Client: The target is a virulence associated protein from Bacillales: MNIHSLKNEISQVDGWYHKLIFIVDRNEQFHTRIPLLDDYEKVNVNRVLSEGLISVPKQKYPMYIDELLEKVLKSKENIYILQHNDILFDPVLQTNPVRLLENLSKTYKLIVEWPGRYVDGRLIYAEYGHPEYFVSGDFEGKVYIK

The starting minibinder is: SERILKEKIIQVRFRILLAMYALATEEQQEIIKKKIKVLSKDVVSLKDFEDTYDAIVSIINKNPKIGSNEKILKLVEALKKLIEELQ

Co-folded model of the target and the binder:
């Protein structure tokens, strides 16, 4: 998908059931800027959850993730760029990152910077054997590879 | 660039600090909580990065649950490499 197609998808996102776009960096480095996205509000997921979960017993982490994110996703009208999402793959959170994002995207318009790879229709984080390894080939939303 | 490296260090610190918090003693949790709350600033000196790294290593050495956790040790290794690359 080229930048022109990304602009078109963003213009249509409000009408989708899952208002979800994944941005995947071919080089997995997240330093290449997409100027089209500069005007949208950015959410640092590592920071939001780290600050919020230190007041929650770890057995209850999965019950509070949605609430903590919704404190910063204040408007259904805004498009949010979710950055630094790698905390979602920590097993201590006891959550499925893709299912979480899909559920939130029914209400909020989300552009998610995926911290891993997209290979053969599969979203991938880390590698086999890593404690945070995750693969999903069955997900909602659109993928833009930059 | 130096800005990109500093941001990566900050993000890995969040990951390490929360993971340690879940396994830490109450005393260690107060130290970790303070380190997480200090990260509200965008600009952090090299000394602050080194001081936080030393605190992380100190907790690892004193707490066997943290010091034997494969995920935490991989993140700390990544943090060490990023700090070395910055300097």
């Amino acid at each position: 998908m080229n930048i022109h197609s990304l602009k078109n998808e963003i213009s249509q996102v409000d009408g989708w059931y899952h208002k979800l776009i994944f941005i995947v960096d071919r080089n997995e480095q997240f330093h290449t800027r997409i100027p089209l996205l500069d005007d949208y509000e950015k959410v640092n997921v590592n920071r939001v959850l780290s600050e919020g979960l230190i007041s929650v017993p770890k057995q209850k982490y999965p019950m509070y993730i949605d609430e903590l994110l919704e404190k910063v996703l204040k408007s259904k009208e805004n498009i949010y760029i979710l950055q630094h999402n790698d905390i979602l793959f920590d097993p201590v959170l006891q959550t499925n990152p893709v299912r979480l994002l899909e559920n939130l995207s029914k209400t909020y318009k989300l552009i998610v910077e995926w911290p891993g790879r997209y290979v053969d229709g599969r979203l991938i984080y880390a590698e086999y054997g890593h404690p945070e390894y995750f693969v999903s080939g069955d997900f909602e939303g659109k993928v833009y590879i930059k | 660039s130096e800005r990109i490296l500093k941001e990566k260090i900050i993000q890995v610190r969040f990951r390490i600090l929360l993971a340690m918090y879940a396994l830490a003693t109450e005393e260690q949790q107060e130290i970790i909580k303070k380190k997480i709350k200090v990260l509200s600033k965008d600009v952090v000196s090299l000394k602050d990065f080194e001081d936080t790294y030393d605190a992380i290593v100190s907790i690892i050495n004193k707490n066997p649950k943290i010091g034997s956790n494969e995920k935490i040790l991989k993140l700390v290794e990544a943090l060490k490499k990023l700090i070395e690359e910055l300097q």

How does it sit?

Consultant: All structures and binding effects here are predictions; no binder has been made or tested. Binder helix 1 dominates: F14 and L18 lie against the target helix carrying R47, S50 and L53, while R15 forms salt bridges with target D86, D90 and E132. Helix 2 meets target E51 and I54, and helix 5 the loop around P131.

Client: Take Y to F at position 21, where the binder's tyrosine touches target I54 and hydrogen-bonds to its backbone.

Consultant: This candidate is superior by the score and becomes the working design. F21 still rests on I54, so the ring apparently matters more than the hydroxyl.

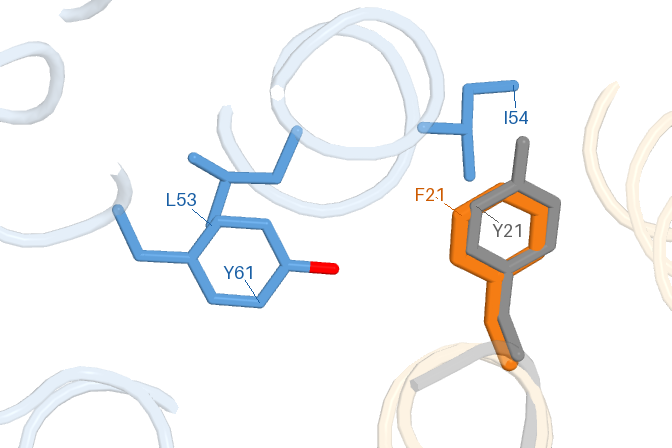
Y to F at position 21, with the old side chain gray, the new orange, and target L53, I54 and Y61 blue. These views use one predicted model apiece and draw its polar contacts as dashes; the text goes by what most predictions agree on, which may be fewer bonds.

Client: What about I to L at position 4 with F to Q at 14? I4 grazes target H31; F14 lies against R47 and S50.

Consultant: Far inferior by the score, with no reliable placement. Losing the ring's broad surface may be responsible, though neither mutation is isolated.

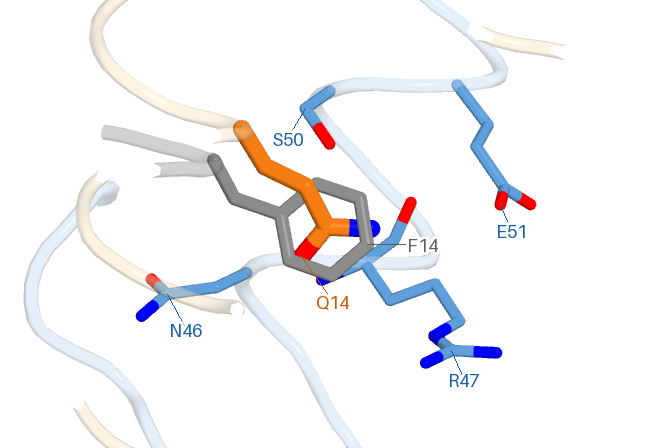
F to Q at position 14, beside target R47 and S50.

Client: And L to V at position 18, S to K at 40 and E to S at 70? L18 touches target S50, L53 and I87, S40 touches R47 and hydrogen-bonds to E51, and E70 meets P131.

Consultant: The candidate is greatly inferior, and its position uncertain. Valine may be too short for that largely hydrophobic patch, or lysine repelled by R47.

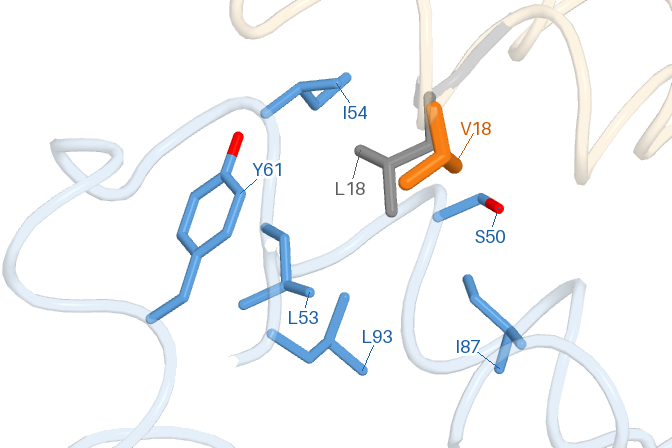
L to V at position 18, overlaid on the earlier pose near target S50, L53 and I87.

Client: A to V at position 22? The alanine touches target K58, and its backbone hydrogen-bonds there.

Consultant: By the score, it is inferior. Valine reaches target Y61 and V92 as well as K58, but loses the hydrogen bond. Extra contact need not mean a better fit.

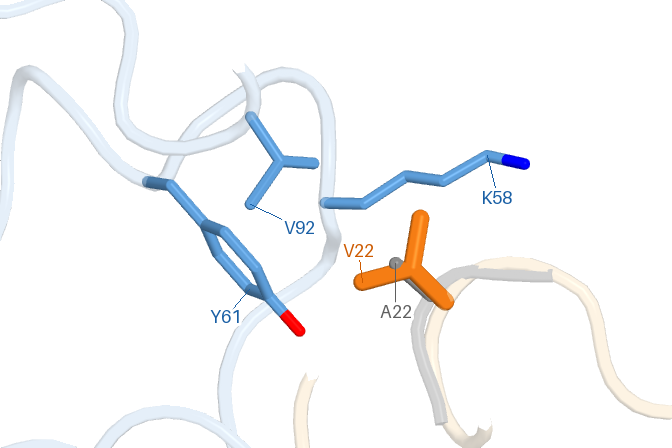
A to V at position 22, with target K58, Y61 and V92.

Client: Consider Q to P at position 11, F to H at 14 and I to M at 36. Q11 hydrogen-bonds to target N46 and touches H84, F14 covers R47 and S50, and I36 meets S50 and E51.

Consultant: That is far inferior, without a dependable pose. Proline tends to break helices, making it one suspect among the three.

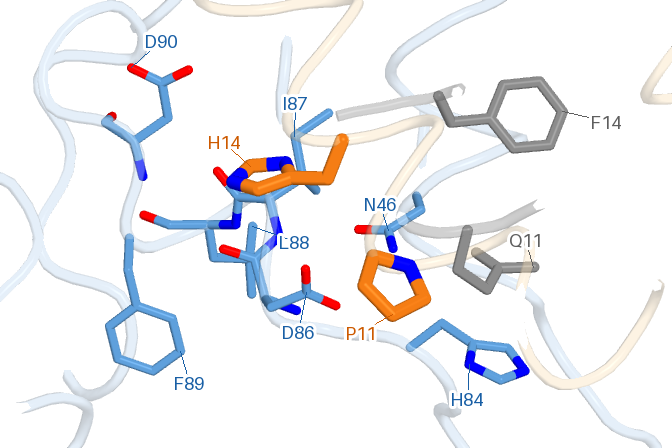
The mutations at positions 11 and 14, overlaid on the earlier pose near target N46 and H84.

Client: How about F to Q at position 14, R to H at 15 and L to D at 23? Besides the ring's contacts, that involves R15's salt bridges and L23's faint touch on target K58.

Consultant: Again far inferior by the score, with no trustworthy complex. Histidine, short and mostly neutral, probably cannot replace arginine among the acids, though the other mutations may contribute.

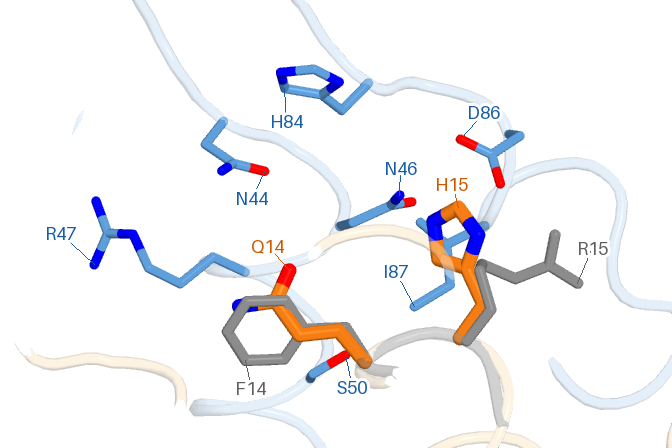
The mutations at positions 14 and 15, overlaid on the earlier pose near target R47, S50 and D86.

Client: K to L at position 74, which rests on target H130 and P131?

Consultant: The score makes it far inferior. Leucine keeps only P131. Binder R15 gains a hydrogen bond to target Y125 but loses its bonds to D90 and the D86 backbone, so the cost may be indirect.

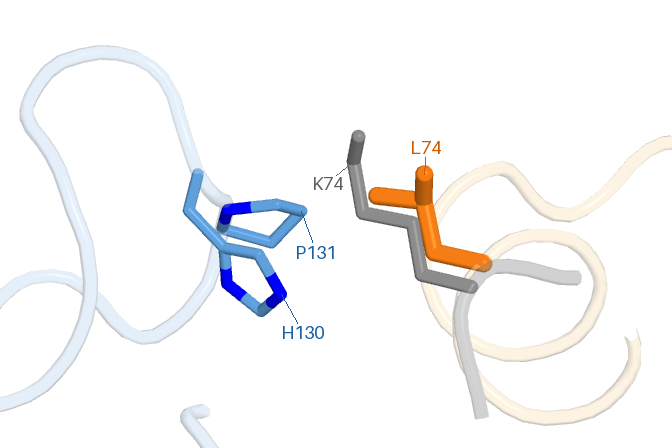
K to L at position 74, beside target H130 and P131.

Client: K to E at position 8 with S to H at 40? K8 hydrogen-bonds to target H31 and the Q29 backbone, S40 to E51.

Consultant: Greatly inferior, and no convincing placement emerges. Glutamate cannot donate lysine's hydrogen bonds, and histidine may crowd serine's spot; either could matter.

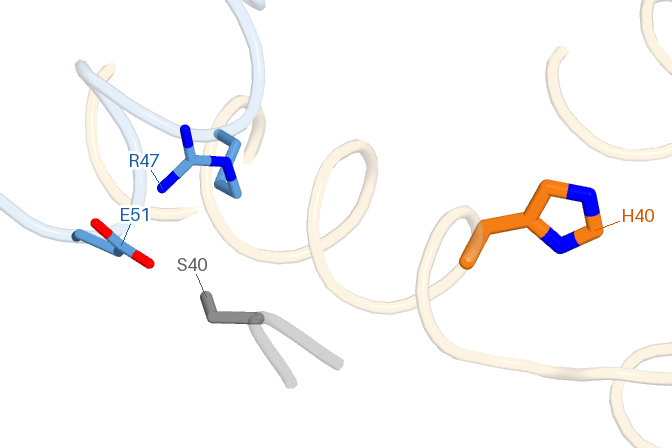
S to H at position 40, overlaid on the earlier pose near target R47 and E51.

Client: Take F to Y at position 14, K to N at 71 and L to K at 75. F14 covers target R47 and S50, K71 pairs with D90 and touches P131 and E132, and L75 has no steady partner.

Consultant: Superior by the score, so all three enter the working design. Y14 adds target N46, N71 hydrogen-bonds to E132, and K75 forms a salt bridge with E132. Binder D42 also pairs with target R47. Better polar matching may explain the gain, but the credit cannot be divided.

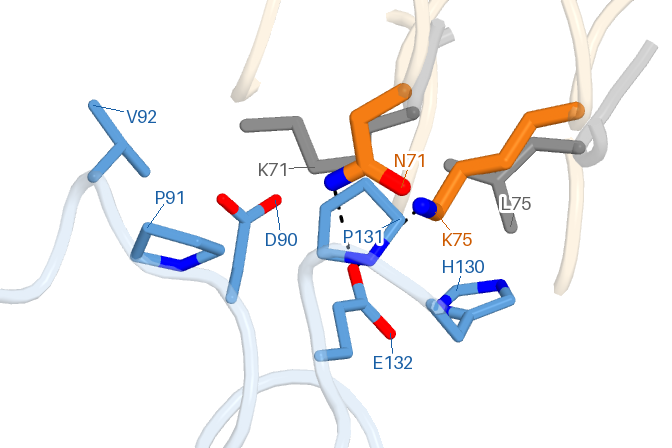
The mutations at positions 71 and 75, near target D90, P131 and E132.

Client: E to D at position 7, which hydrogen-bonds to target H84?

Consultant: It scores about level and is not kept. The shorter aspartate hardly reaches H84, suggesting that bond contributes little.

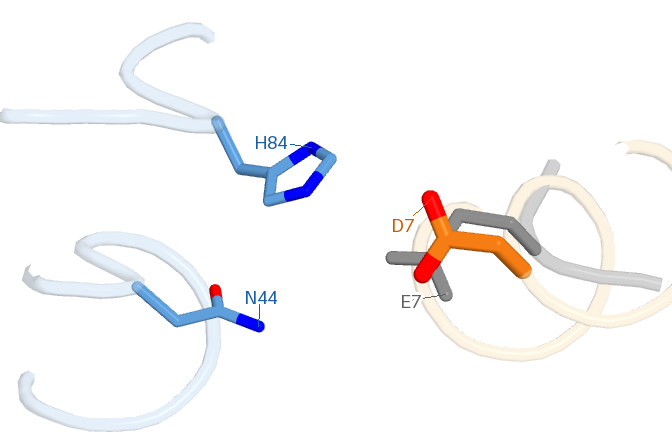
E to D at position 7, with target N44 and H84.

Client: Y to H at position 14 with R to N at 15? Y14 spans target N46, R47 and S50; R15 bridges the three acids.

Consultant: This pair is far inferior, leaving the pose unresolved. A smaller ring and a lost charge probably undermine the center of the interface.

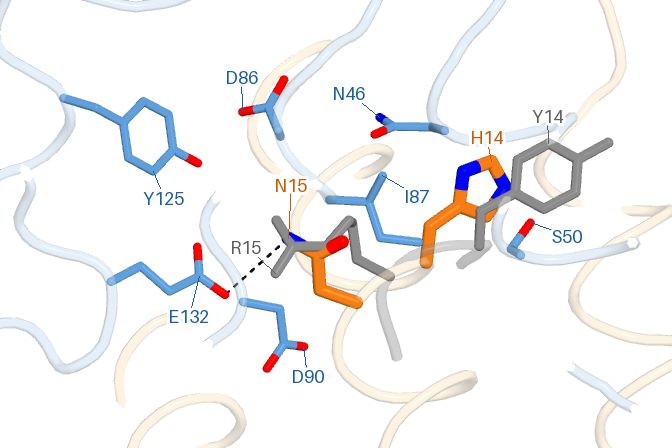
The mutations at positions 14 and 15, near target N46, D86, D90 and E132.

Client: A to V at position 22, T to N at 25 and K to L at 74? A22 touches target K58, loop residue T25 nothing consistently, and K74 now just brushes H130 and P131.

Consultant: The score is essentially unchanged, so the working design stays. V22 again adds target Y61 and V92, N25 stays free, and L74 makes only glancing contact. The earlier penalties at 22 and 74 seem to depend on context.

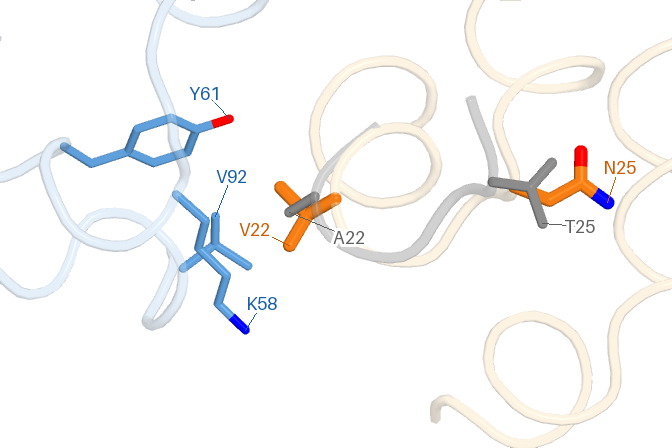
The mutations at positions 22 and 25, with target K58, Y61 and V92.

Client: A to K at position 78, in helix 5, with no stable target contact?

Consultant: A near tie, not adopted. Lysine finds no partner either, which presumably explains it.

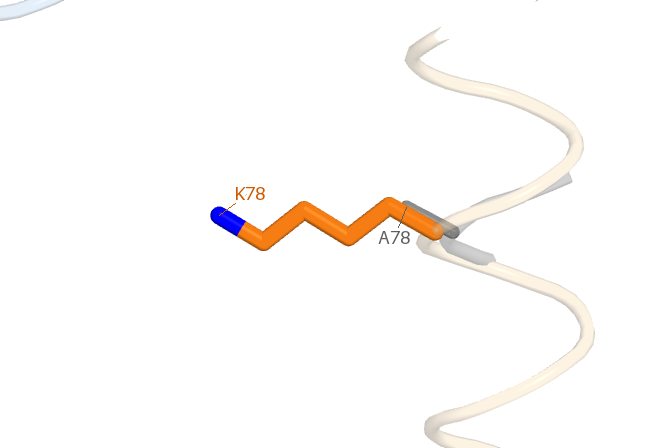
A to K at position 78, with no target residue close enough to draw.

Client: I to M at position 36 with N to S at 71? I36 touches target E51; N71 touches P131 and hydrogen-bonds to E132.

Consultant: By the score, far inferior. M36 shifts to target S50 and I54, and S71 loses contact. Binder K75 gains target D90, but R15 loses the D86 backbone and L18 loses I87, so helix 1 may be less well seated.

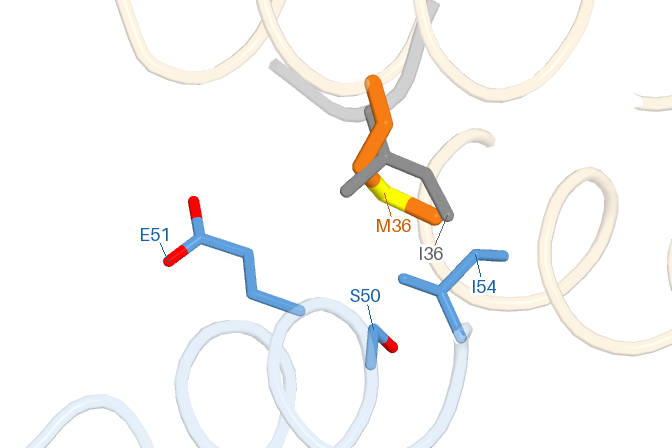
I to M at position 36, with target S50, E51 and I54.

Client: Y to N at position 14, S to E at 40 and N to K at 71? Y14 covers target N46, R47 and S50, S40 bonds to R47 and E51, and N71 to E132.

Consultant: Greatly inferior, with no credible pose. Lysine served at 71 before, so suspicion falls more on the missing ring or on an acid beside target E51.

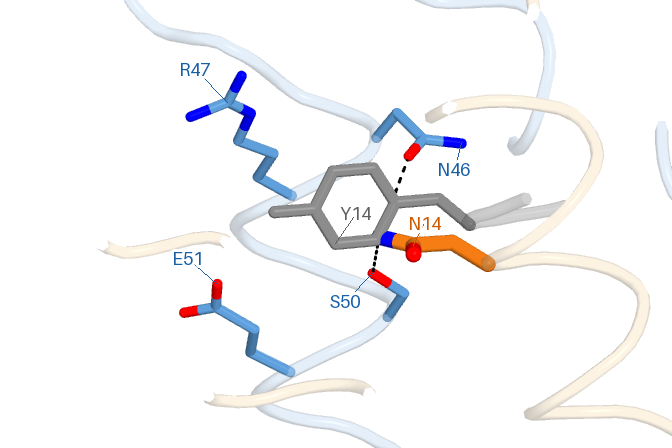
Y to N at position 14, near target N46, R47 and S50.

Client: K to E at position 65, in helix 4, which has no regular target partner?

Consultant: It scores much the same and is left out. Glutamate also stays clear of the target, so charge here appears unimportant.

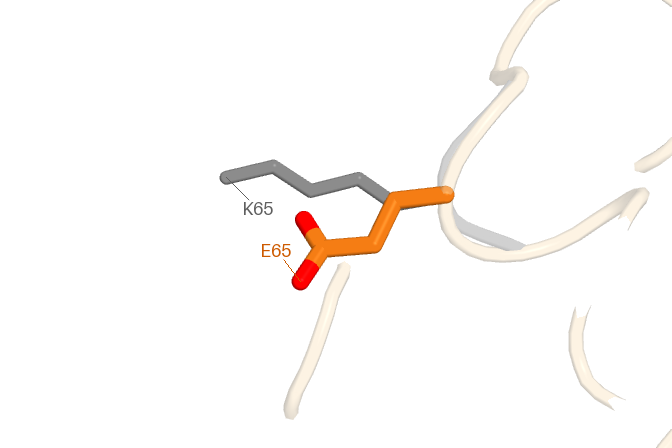
K to E at position 65, with no target residue close enough to draw.

Client: D to E at position 42, the loop residue paired with target R47?

Consultant: Neither superior nor inferior to speak of, so aspartate stays. The salt bridge disappears, suggesting it is dispensable.

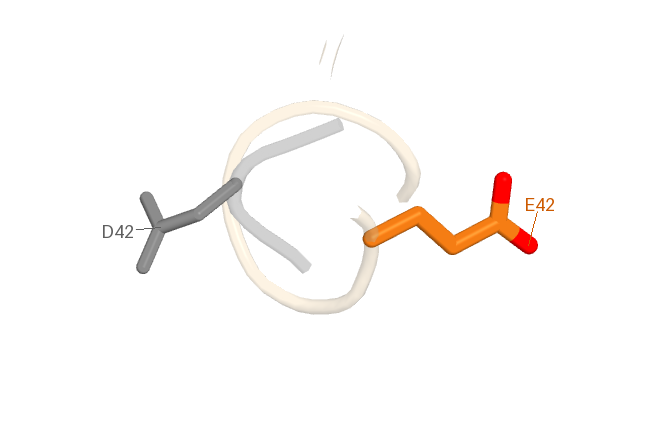
D to E at position 42, with the old binder overlaid on the new pose.

Client: R to Q at position 13 with K to L at 74? R13 has no lasting target contact, and K74 skims H130 and P131.

Consultant: This candidate is superior by the score and becomes the working design. Q13 stays free, L74 rests on target P131, and binder I36 and E70 regain target S50 and P131, respectively. Leucine suits proline's nonpolar ring, but given its mixed history, the contacts do not settle which mutation helps.

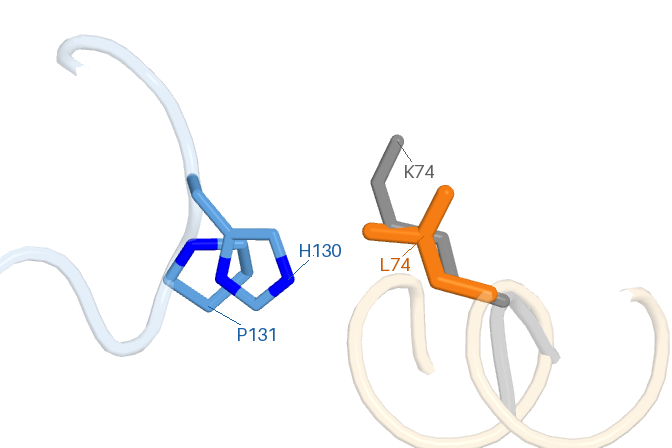
K to L at position 74, with target H130 and P131.

Client: Which design is best overall?

Consultant: That one, far superior to the start by the score, with a confidently predicted interface: SERILKEKIIQVQYRILLAMFALATEEQQEIIKKKIKVLSKDVVSLKDFEDTYDAIVSIINKNPKIGSNENILLKVEALKKLIEELQ

It carries Q13, Y14, F21, N71, L74 and K75.

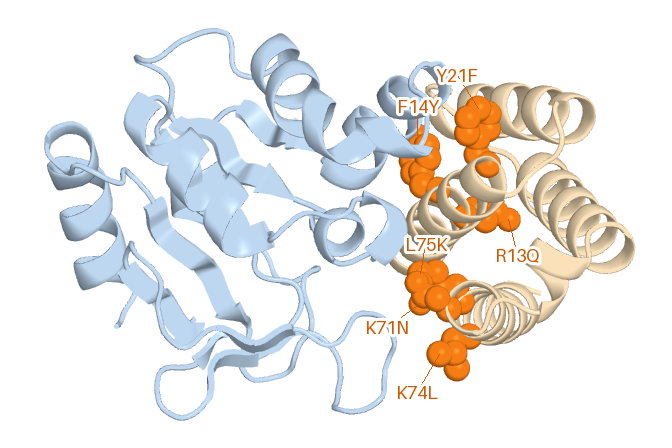
The final complex, target pale blue and binder pale orange, with changed side chains as orange spheres.

Client: So what does this target want?

Consultant: The predictions favor a large aromatic at binder position 14 over target R47 and S50, arginine at 15 among D86, D90 and E132, leucine at 18 against L53 and I87, and phenylalanine at 21 on I54. Around these, they favor glutamine at 11 for target N46, small residues at 22 and 40, and asparagine at 71 with lysine at 75 for E132. Leucine at 74 depends on context. Only the preferences at 21 and 22 rest on single mutations; the others come from combinations.

They disfavor proline in helix 1, smaller polar residues at 14 or 15, and larger or charged ones at 40. Above all, they favor keeping R15's network intact.